Editing a minibinder against ammonia monooxygenase

The target is ammonia monooxygenase from Actinomycetes, possibly a single domain of it.

Target sequence: MTHLLCRACGARLTGELRPVTDADRAAAPPVRPEEPAPSVPVGTFAVDPEPFGAPYVPGPGGHRVPGGPAGCVVLHPAESLAVRRHHDGYRLAGCCARDGMQGPNLLCDACGAEVGTLRDDCWVAESGVWLDPQAVATSPTLP

Starting binder sequence: MIKVNVSRFEDGSILIRVKGPNTEESERIMDELAEKIAKKIKEIDPDVEVLVAKRLPGQKEVIYEVKN

Structure prediction before any mutation:
């Protein structure tokens, strides 16, 4: 089992989590129309190898791609976390909720360090929380 | 229904969010709206960086820079 700590102050941010499996994803309940599916089920995590979020940098085919941290730990958008929302309203922008495009929007509840991004807007490909590997540590350390 | 949102990054650059149904007609309208809004913004401030995030259900968002 794994939990996540704030690197700045050592506070525990999550309960115990296990790595998501393909069976977990296949068993996920259906979502309502126009609602994004969660990236992983509650109580599980994944590591996203791709860069997440701002800044958006030039990429293949003349498009911009996320230039933020790679290796984010991804959690269910409703996962119980010791965090609070960012004070800067721009970080919370989106269509019907937060789309996570304008930088980290979650702070460590204990010390206020930026730890990640809630992405739960209605038109995103998948909903979730992306925790920045430079802002959080896994315990025990992942292989 | 097509939705448009315009907001600012902390560095002053502009993000145009355009979201709509995954149909050929809707995507054409979304592209036209984003282009017209970006053009008007650049007429007011030619030096501002403008990005467009185009979103269709079931697809990853496409993000591009609007150039003069």
């Amino acid at each position: 089992m794994t939990h996540l700590l704030c690197r700045a102050c050592g506070a525990r941010l999550t309960g115990e989590l296990r790595p998501v499996t393909d069976a977990d994803r296949a068993a996920a309940p259906p979502v309502r129309p126009e609602e994004p599916a969660p990236s992983v089920p509650v109580g599980t995590f994944a590591v996203d190898p791709e860069p997440f979020g701002a800044p958006y940098v030039p990429g293949p085919g003349g498009h911009r791609v996320p230039g933020g941290p790679a290796g984010c730990v991804v959690l269910h958008p409703a996962e119980s976390l010791a965090v609070r929302r960012h004070h800067d309203g721009y970080r919370l922008a989106g269509c019907c909720a937060r789309d996570g495009m304008q930088g980290p929007n979650l702070l460590c509840d204990a010390c206020g360090a930026e730890v990640g991004t809630l992405r739960d807007d209605c038109w995103v490909a998948e909903s979730g929380v992306w925790l920045d590997p430079q802002a959080v540590a896994t315990s025990p350390t992942l292989p | 229904m097509i939705k448009v949102n315009v907001s600012r990054f902390e560095d002053g650059s502009i993000l145009i969010r355009v979201k709509g149904p995954n149909t050929e007609e809707s995507e054409r309208i979304m592209d036209e709206l984003a282009e017209k809004i970006a053009k008007k913004i650049k007429e007011i401030d030619p030096d501002v960086e403008v990005l467009v995030a185009k979103r269709l259900p079931g697809q990853k968002e496409v993000i591009y820079e609007v150039k003069n």

All structures and binding changes here are computed predictions, not measurements.

The starting design is the first baseline, the best design so far. Is Arg55Gln, in the binder's third strand, predicted to make a stronger binder or a weaker one?

Result: A much weaker one. Arg55 forms salt bridges with the target's Asp99 and Asp121 and rests against Trp123, though it also lies near the like-charged Arg119. With the shorter, neutral glutamine, no reliable bound arrangement emerges, suggesting that arginine's reach or charged tip matters. Arg55 stays.

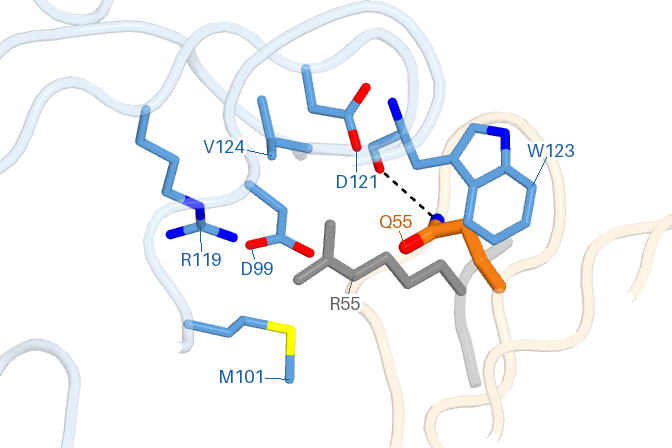
Arg55Gln near target Asp99, Asp121 and Trp123, with the old side chain gray, the new one orange and target residues blue. Throughout, dashed lines are the polar contacts of just the one model drawn; a bond that most other predictions lack is treated as absent in the text.

Do Phe9Met, in the first strand, and Pro57Tyr, in a loop, together do anything to predicted binding?

Result: Yes, they strengthen it greatly, and both enter the baseline. Met9 keeps phenylalanine's contact with the target's Gln102 but not with Tyr56. Where Pro57 lay against the target's Trp123, Tyr57 lies against Pro33 and Glu34. Elsewhere, binder Lys3 and Asn5 meet Trp123 and Glu10 gains a backbone hydrogen bond to Gln102, while binder Ala53, Arg55 and Glu65 each lose some packing. The interface rearranges, and this step cannot divide the credit between the replacements.

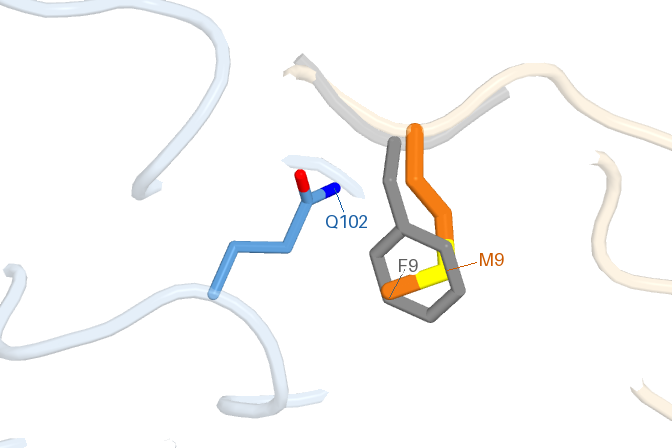
Phe9Met beside target Gln102, with the old binder laid onto the new pose.

Suppose only variants with improved predicted binding are worth making. Does the loop replacement Gly58Tyr qualify?

Result: It doesn't; predicted binding goes down. Gly58 only grazes the target's Pro33. Tyrosine packs against it, but binder Arg55 loses a hydrogen bond to the target's Glu35 backbone. The loop may need glycine's flexibility or small size, and Gly58 is kept.

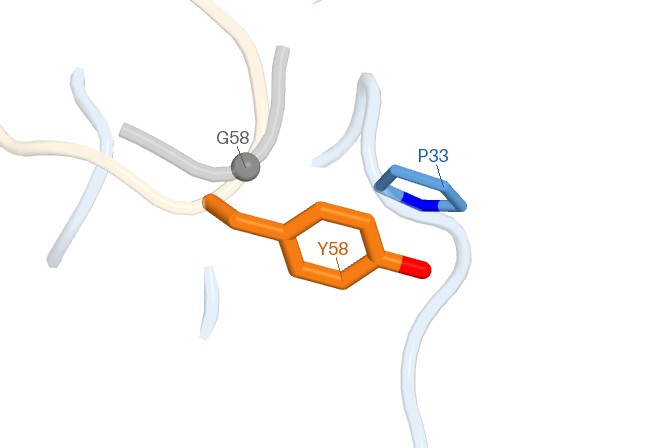
Gly58Tyr beside target Pro33.

Which label fits the prediction for Met9Ile, in the first strand: beneficial, detrimental or neutral?

Result: Detrimental. Methionine sits against the target's Gln102, whereas isoleucine only brushes Gln102 and Tyr90. Both are hydrophobic, so shape is the likelier cause: isoleucine branches close to the backbone and reaches less far. Met9 remains.

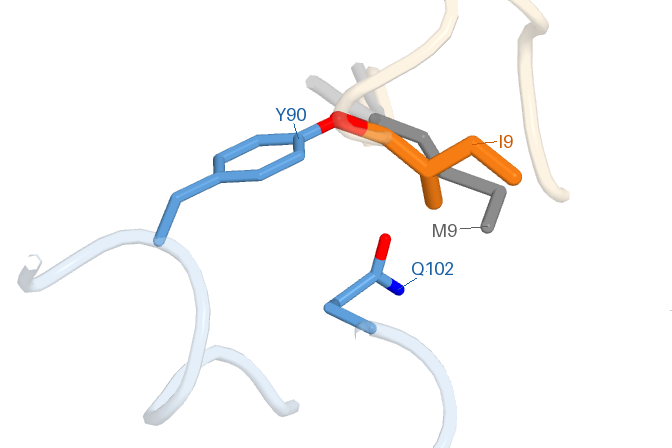
Met9Ile with target Tyr90 and Gln102.

Should we expect Arg55Lys, in the third strand, to bind more strongly or more weakly than the baseline?

Result: Far more weakly. In the current baseline, Arg55 hydrogen-bonds to the target's backbone at Pro33, Glu34, Glu35 and Val124, and packs against Val124 and Ala125. Lysine keeps the charge, yet the complex cannot be placed with confidence. Arginine's flat guanidinium group can donate hydrogen bonds across a wider span, which probably suits these backbone oxygens. The baseline is unchanged.

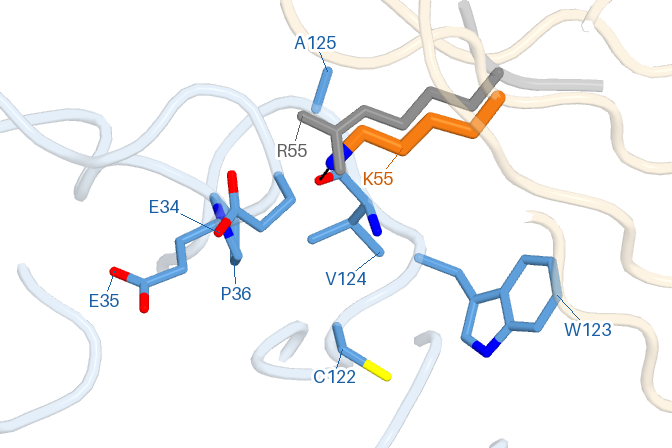
Arg55Lys among target Glu34, Glu35, Trp123, Val124 and Ala125.

Does Met9Gln, in the first strand, change predicted binding at all?

Result: Not really, it's about neutral. Glutamine lies against the target's Gln102 as methionine does, and binder Arg17 picks up contact with the target's Cys95. Taken with the isoleucine result, this suggests that a long, flexible side chain matters more here than a hydrophobic one. With no clear gain, Met9 stays.

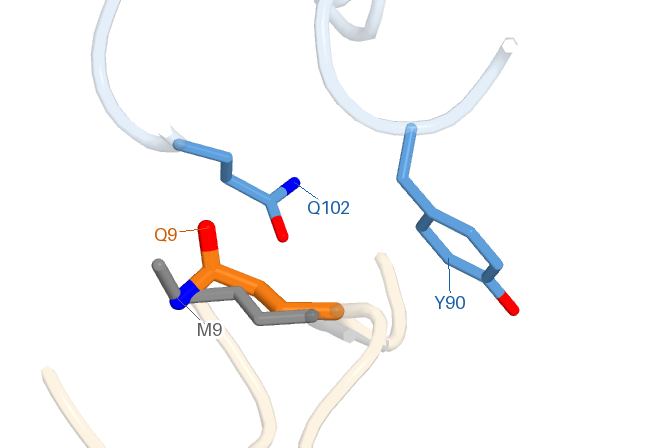
Met9Gln with target Tyr90 and Gln102.

If a replacement must raise predicted binding to earn a place, does Ile63Trp, in the fourth strand, earn one?

Result: It doesn't; predicted binding falls. Ile63 nestles against the target's Tyr56, Arg64 and Met101 and shares a backbone hydrogen bond with Arg64. Tryptophan preserves all but the Tyr56 contact, and binder Leu15 also comes away from Met101. The large ring seems to fit this patch poorly, so Ile63 is retained.

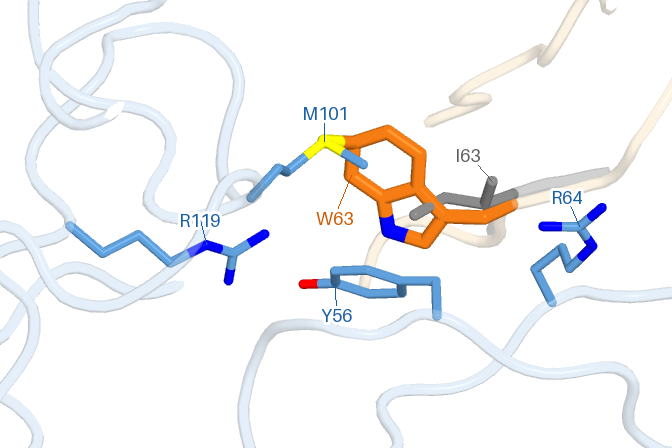
Ile63Trp among target Tyr56, Arg64, Met101 and Arg119.

Taken together, are Lys3Arg in the first strand and Leu15Phe in the second predicted to be beneficial, detrimental or neutral?

Result: Detrimental. Binder position 3 still touches the target's Trp123, and position 15 still touches Met101. The contacts do not explain the decline, and neither replacement can be singled out. Both are dropped.

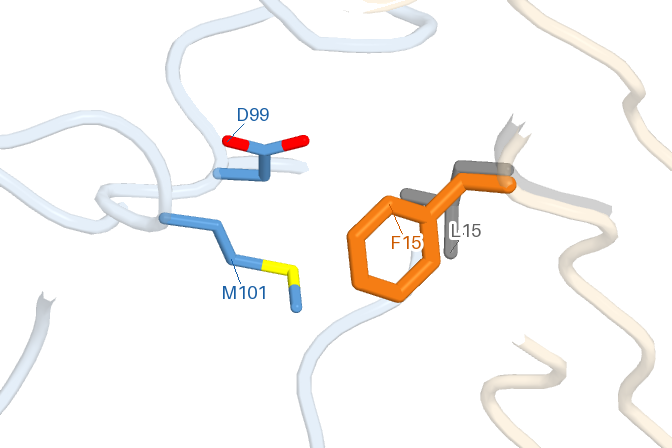
Leu15Phe with target Asp99 and Met101.

Which better describes the modelled Glu65Trp variant, changed in the fourth strand: a stronger binder than the baseline, or a weaker one?

Result: A weaker one. Glu65 forms a salt bridge with the target's Arg64, and tryptophan exchanges it for packing against the same residue. Binder Glu49 also loses its salt bridge to Arg64, and Ile63 its packing there. This arginine appears better served by acidic partners than by an aromatic ring. Glu65 stays.

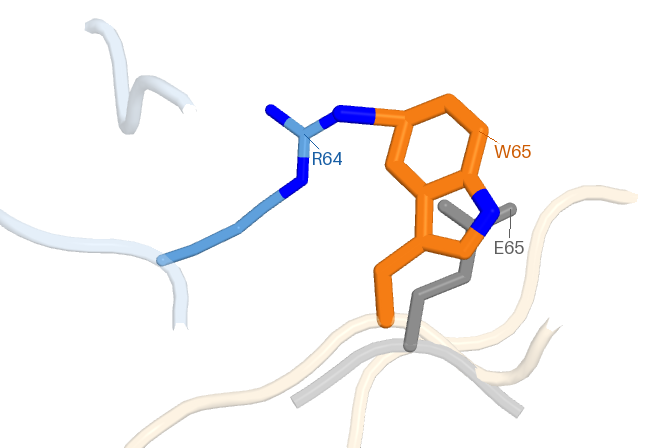
Glu65Trp beside target Arg64.

Does Leu15Val, in the second strand, have any effect on predicted binding?

Result: Yes, it weakens it. Leucine packs against the target's Met101, which the shorter valine scarcely reaches, and binder Arg17 loses contact with the target's Gly94. Leucine's extra carbon probably helps close the gap to the methionine, and Leu15 is kept.

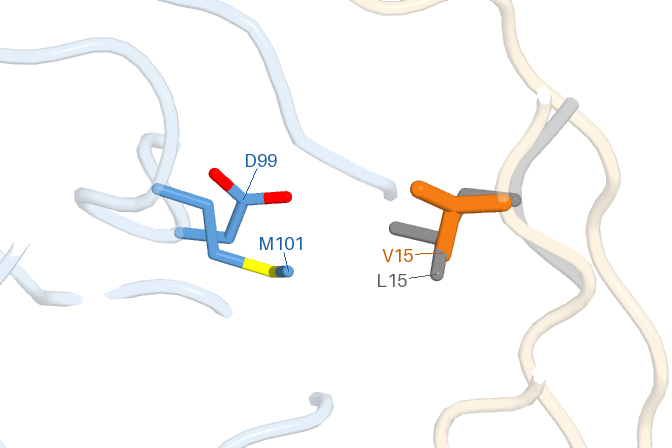
Leu15Val with target Asp99 and Met101.

On a budget that covers only predicted improvements, does the loop replacement Glu10Arg make the cut?

Result: It does; predicted binding goes up. Glu10 puts a negative charge near the target's Asp88. Arginine forms a salt bridge with that aspartate while preserving the packing on Tyr90 and the backbone hydrogen bond to Gln102. Turning repulsion into attraction is the likely reason for the gain. Arg10 joins the baseline.

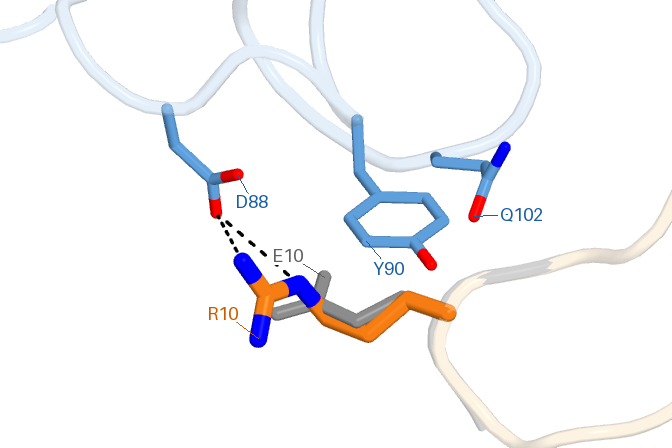
Glu10Arg with target Asp88, Tyr90 and Gln102.

How would you label the predicted effect of the loop replacement Tyr57Lys: beneficial, detrimental or neutral?

Result: Strongly detrimental. Tyr57 covers the target's Pro33 and Glu34, while lysine finds no lasting contact, despite the nearby glutamate. Binder Arg55 also loses its hydrogen bonds to the backbone of Pro33, Glu34 and Glu35. Aromatic rings pack well against proline, and this one may hold the target loop where Arg55 can reach it. Tyr57 remains.

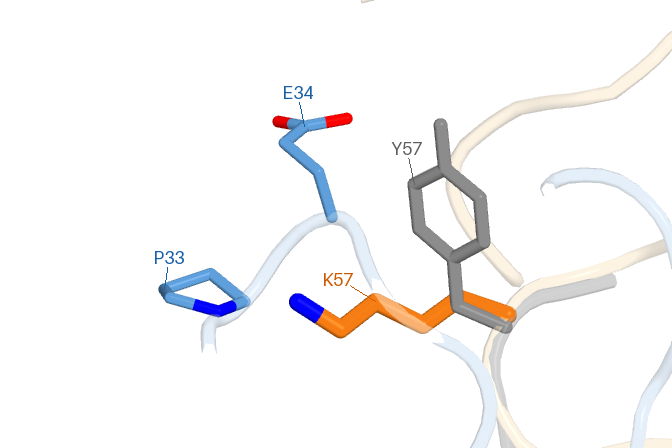
Tyr57Lys beside target Pro33 and Glu34.

Is the binder expected to be stronger or weaker with the loop replacement Glu61Trp?

Result: Much weaker. Glu61 makes a salt bridge with the target's Arg119 and a hydrogen bond to the Ala125 backbone. With tryptophan, the prediction yields no dependable binding position. Lost charge and added bulk could both contribute. Glu61 is retained.

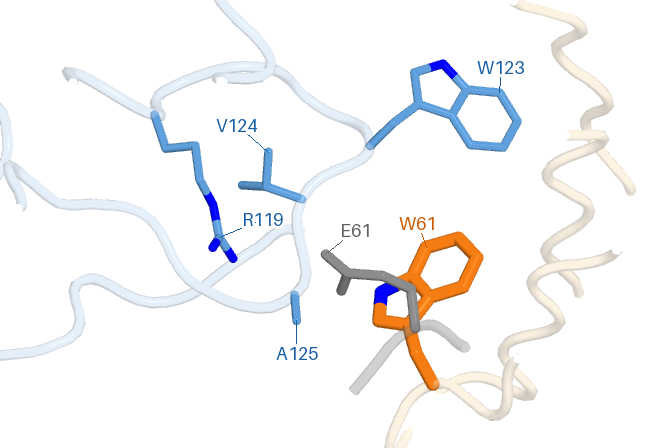
Glu61Trp near target Arg119, Trp123, Val124 and Ala125.

Do Val4Tyr, in the first strand, and Arg55Asn, in the third, jointly alter predicted binding?

Result: Yes, they weaken it. Binder position 4 only skims the target's Trp123 with either side chain. Asn55 still touches Ala125, but trades arginine's hydrogen bonds to the Pro33, Glu34, Glu35 and Val124 backbone for a bond to the Trp123 backbone. Binder Lys19 gains a hydrogen bond to the Glu34 backbone, and Arg17 leaves the target's Gly94. Losing arginine is a plausible cause, though the pairing prevents a firm assignment. Neither replacement is carried forward.

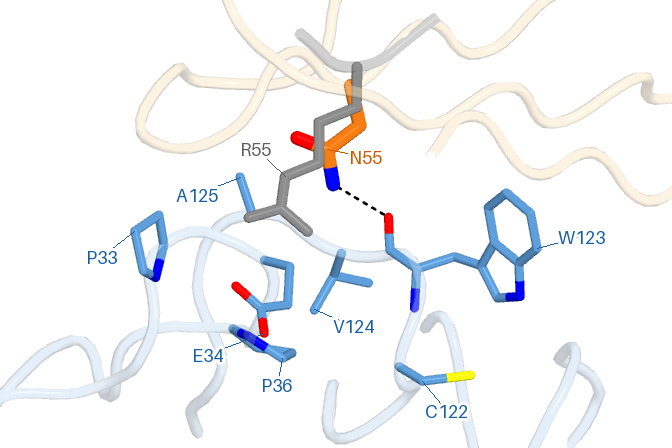
Arg55Asn among target Pro33, Glu34, Trp123, Val124 and Ala125.

If only a predicted gain counts, does the loop replacement Glu61Ser qualify?

Result: It doesn't; predicted binding declines. Serine gives up glutamate's bonds to the target's Arg119 and Ala125 and makes only glancing contact with Trp123. Since a small replacement and a large one both fare worse, the acidic group itself probably matters. Glu61 stays.

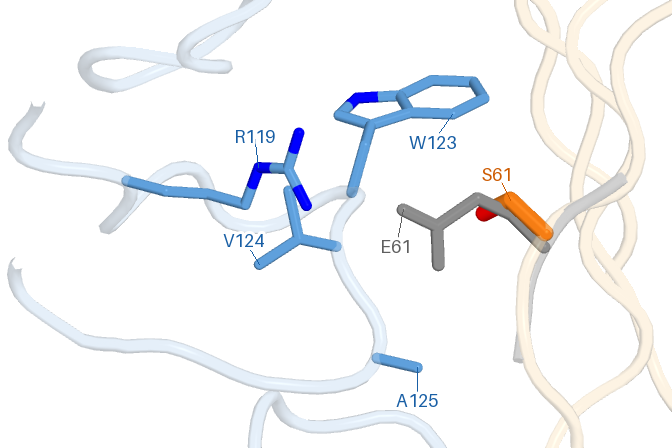
Glu61Ser near target Arg119, Trp123, Val124 and Ala125.

Is Lys19Met, in the second strand, modelled as beneficial, detrimental or neutral?

Result: Beneficial. Lys19 hydrogen-bonds to the target's Cys122 backbone and leans on Trp123. Methionine loses that bond but packs against both residues. Binder Ala53 and Arg55 now also pack on Trp123, while Lys3 and Asn5 leave it, and Arg55 swaps a hydrogen bond to the Glu34 backbone for one to the Trp123 backbone. An uncharged, flexible side chain seems to suit this largely nonpolar spot. Met19 enters the baseline.

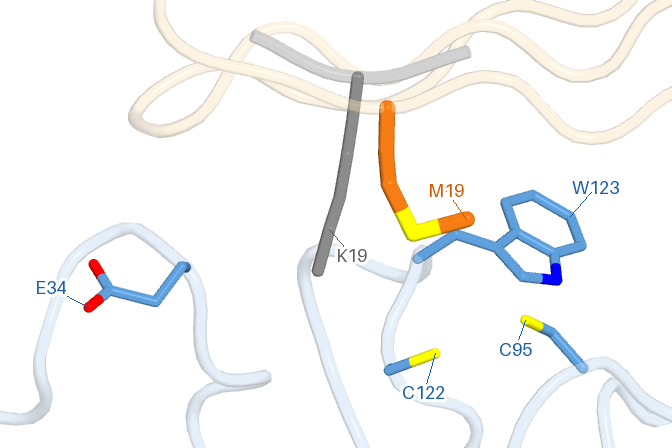
Lys19Met with target Glu34, Cys95, Cys122 and Trp123.

The best design overall carries Phe9Met, Glu10Arg, Lys19Met and Pro57Tyr. It is predicted to bind far better than the starting design, with a confidently modelled interface.

Final binder sequence: MIKVNVSRMRDGSILIRVMGPNTEESERIMDELAEKIAKKIKEIDPDVEVLVAKRLYGQKEVIYEVKN

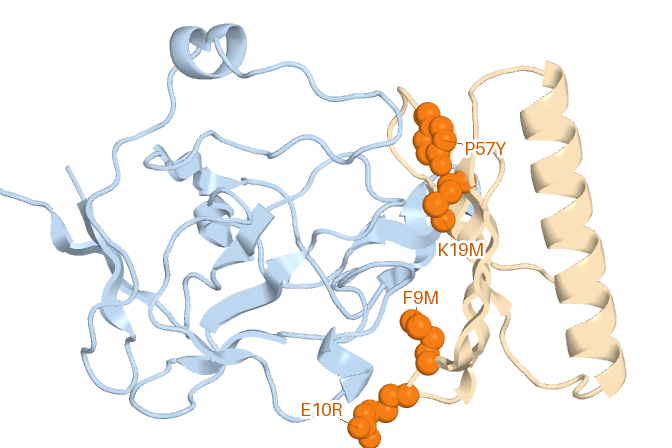
The whole final complex, with the target pale blue, the binder pale orange and the side chains that differ from the start as orange spheres.

What does this target want from a binder? The predictions favor arginine at binder position 55, where it finally bonds to the target's backbone at Pro33, Trp123 and Val124, and tyrosine at 57, lying against Pro33 and Glu34. Around the target's Trp123, they favor methionine at 19, with binder Ala53 and Arg17 adding packing.

They also favor matched charges: binder Arg10 with target Asp88, Glu61 with Arg119, and Glu65 with Arg64. Binder Glu49 pairs with Arg64 too, and Arg17 with Asp99, though neither is varied here. Against the target's Met101, medium-sized hydrophobic side chains do best, leucine at 15 and isoleucine at 63, the latter also pairing its backbone with Arg64. At position 9, a long, flexible methionine or glutamine suits the target's Gln102.

The predictions argue against replacing Arg55, even with lysine, against lysine at 57, against an acid facing Asp88, and against removing the acids at 61 and 65. They also disfavor the shorter, branched isoleucine at 9 and valine at 15, and large aromatic rings at 58, 61, 63 and 65.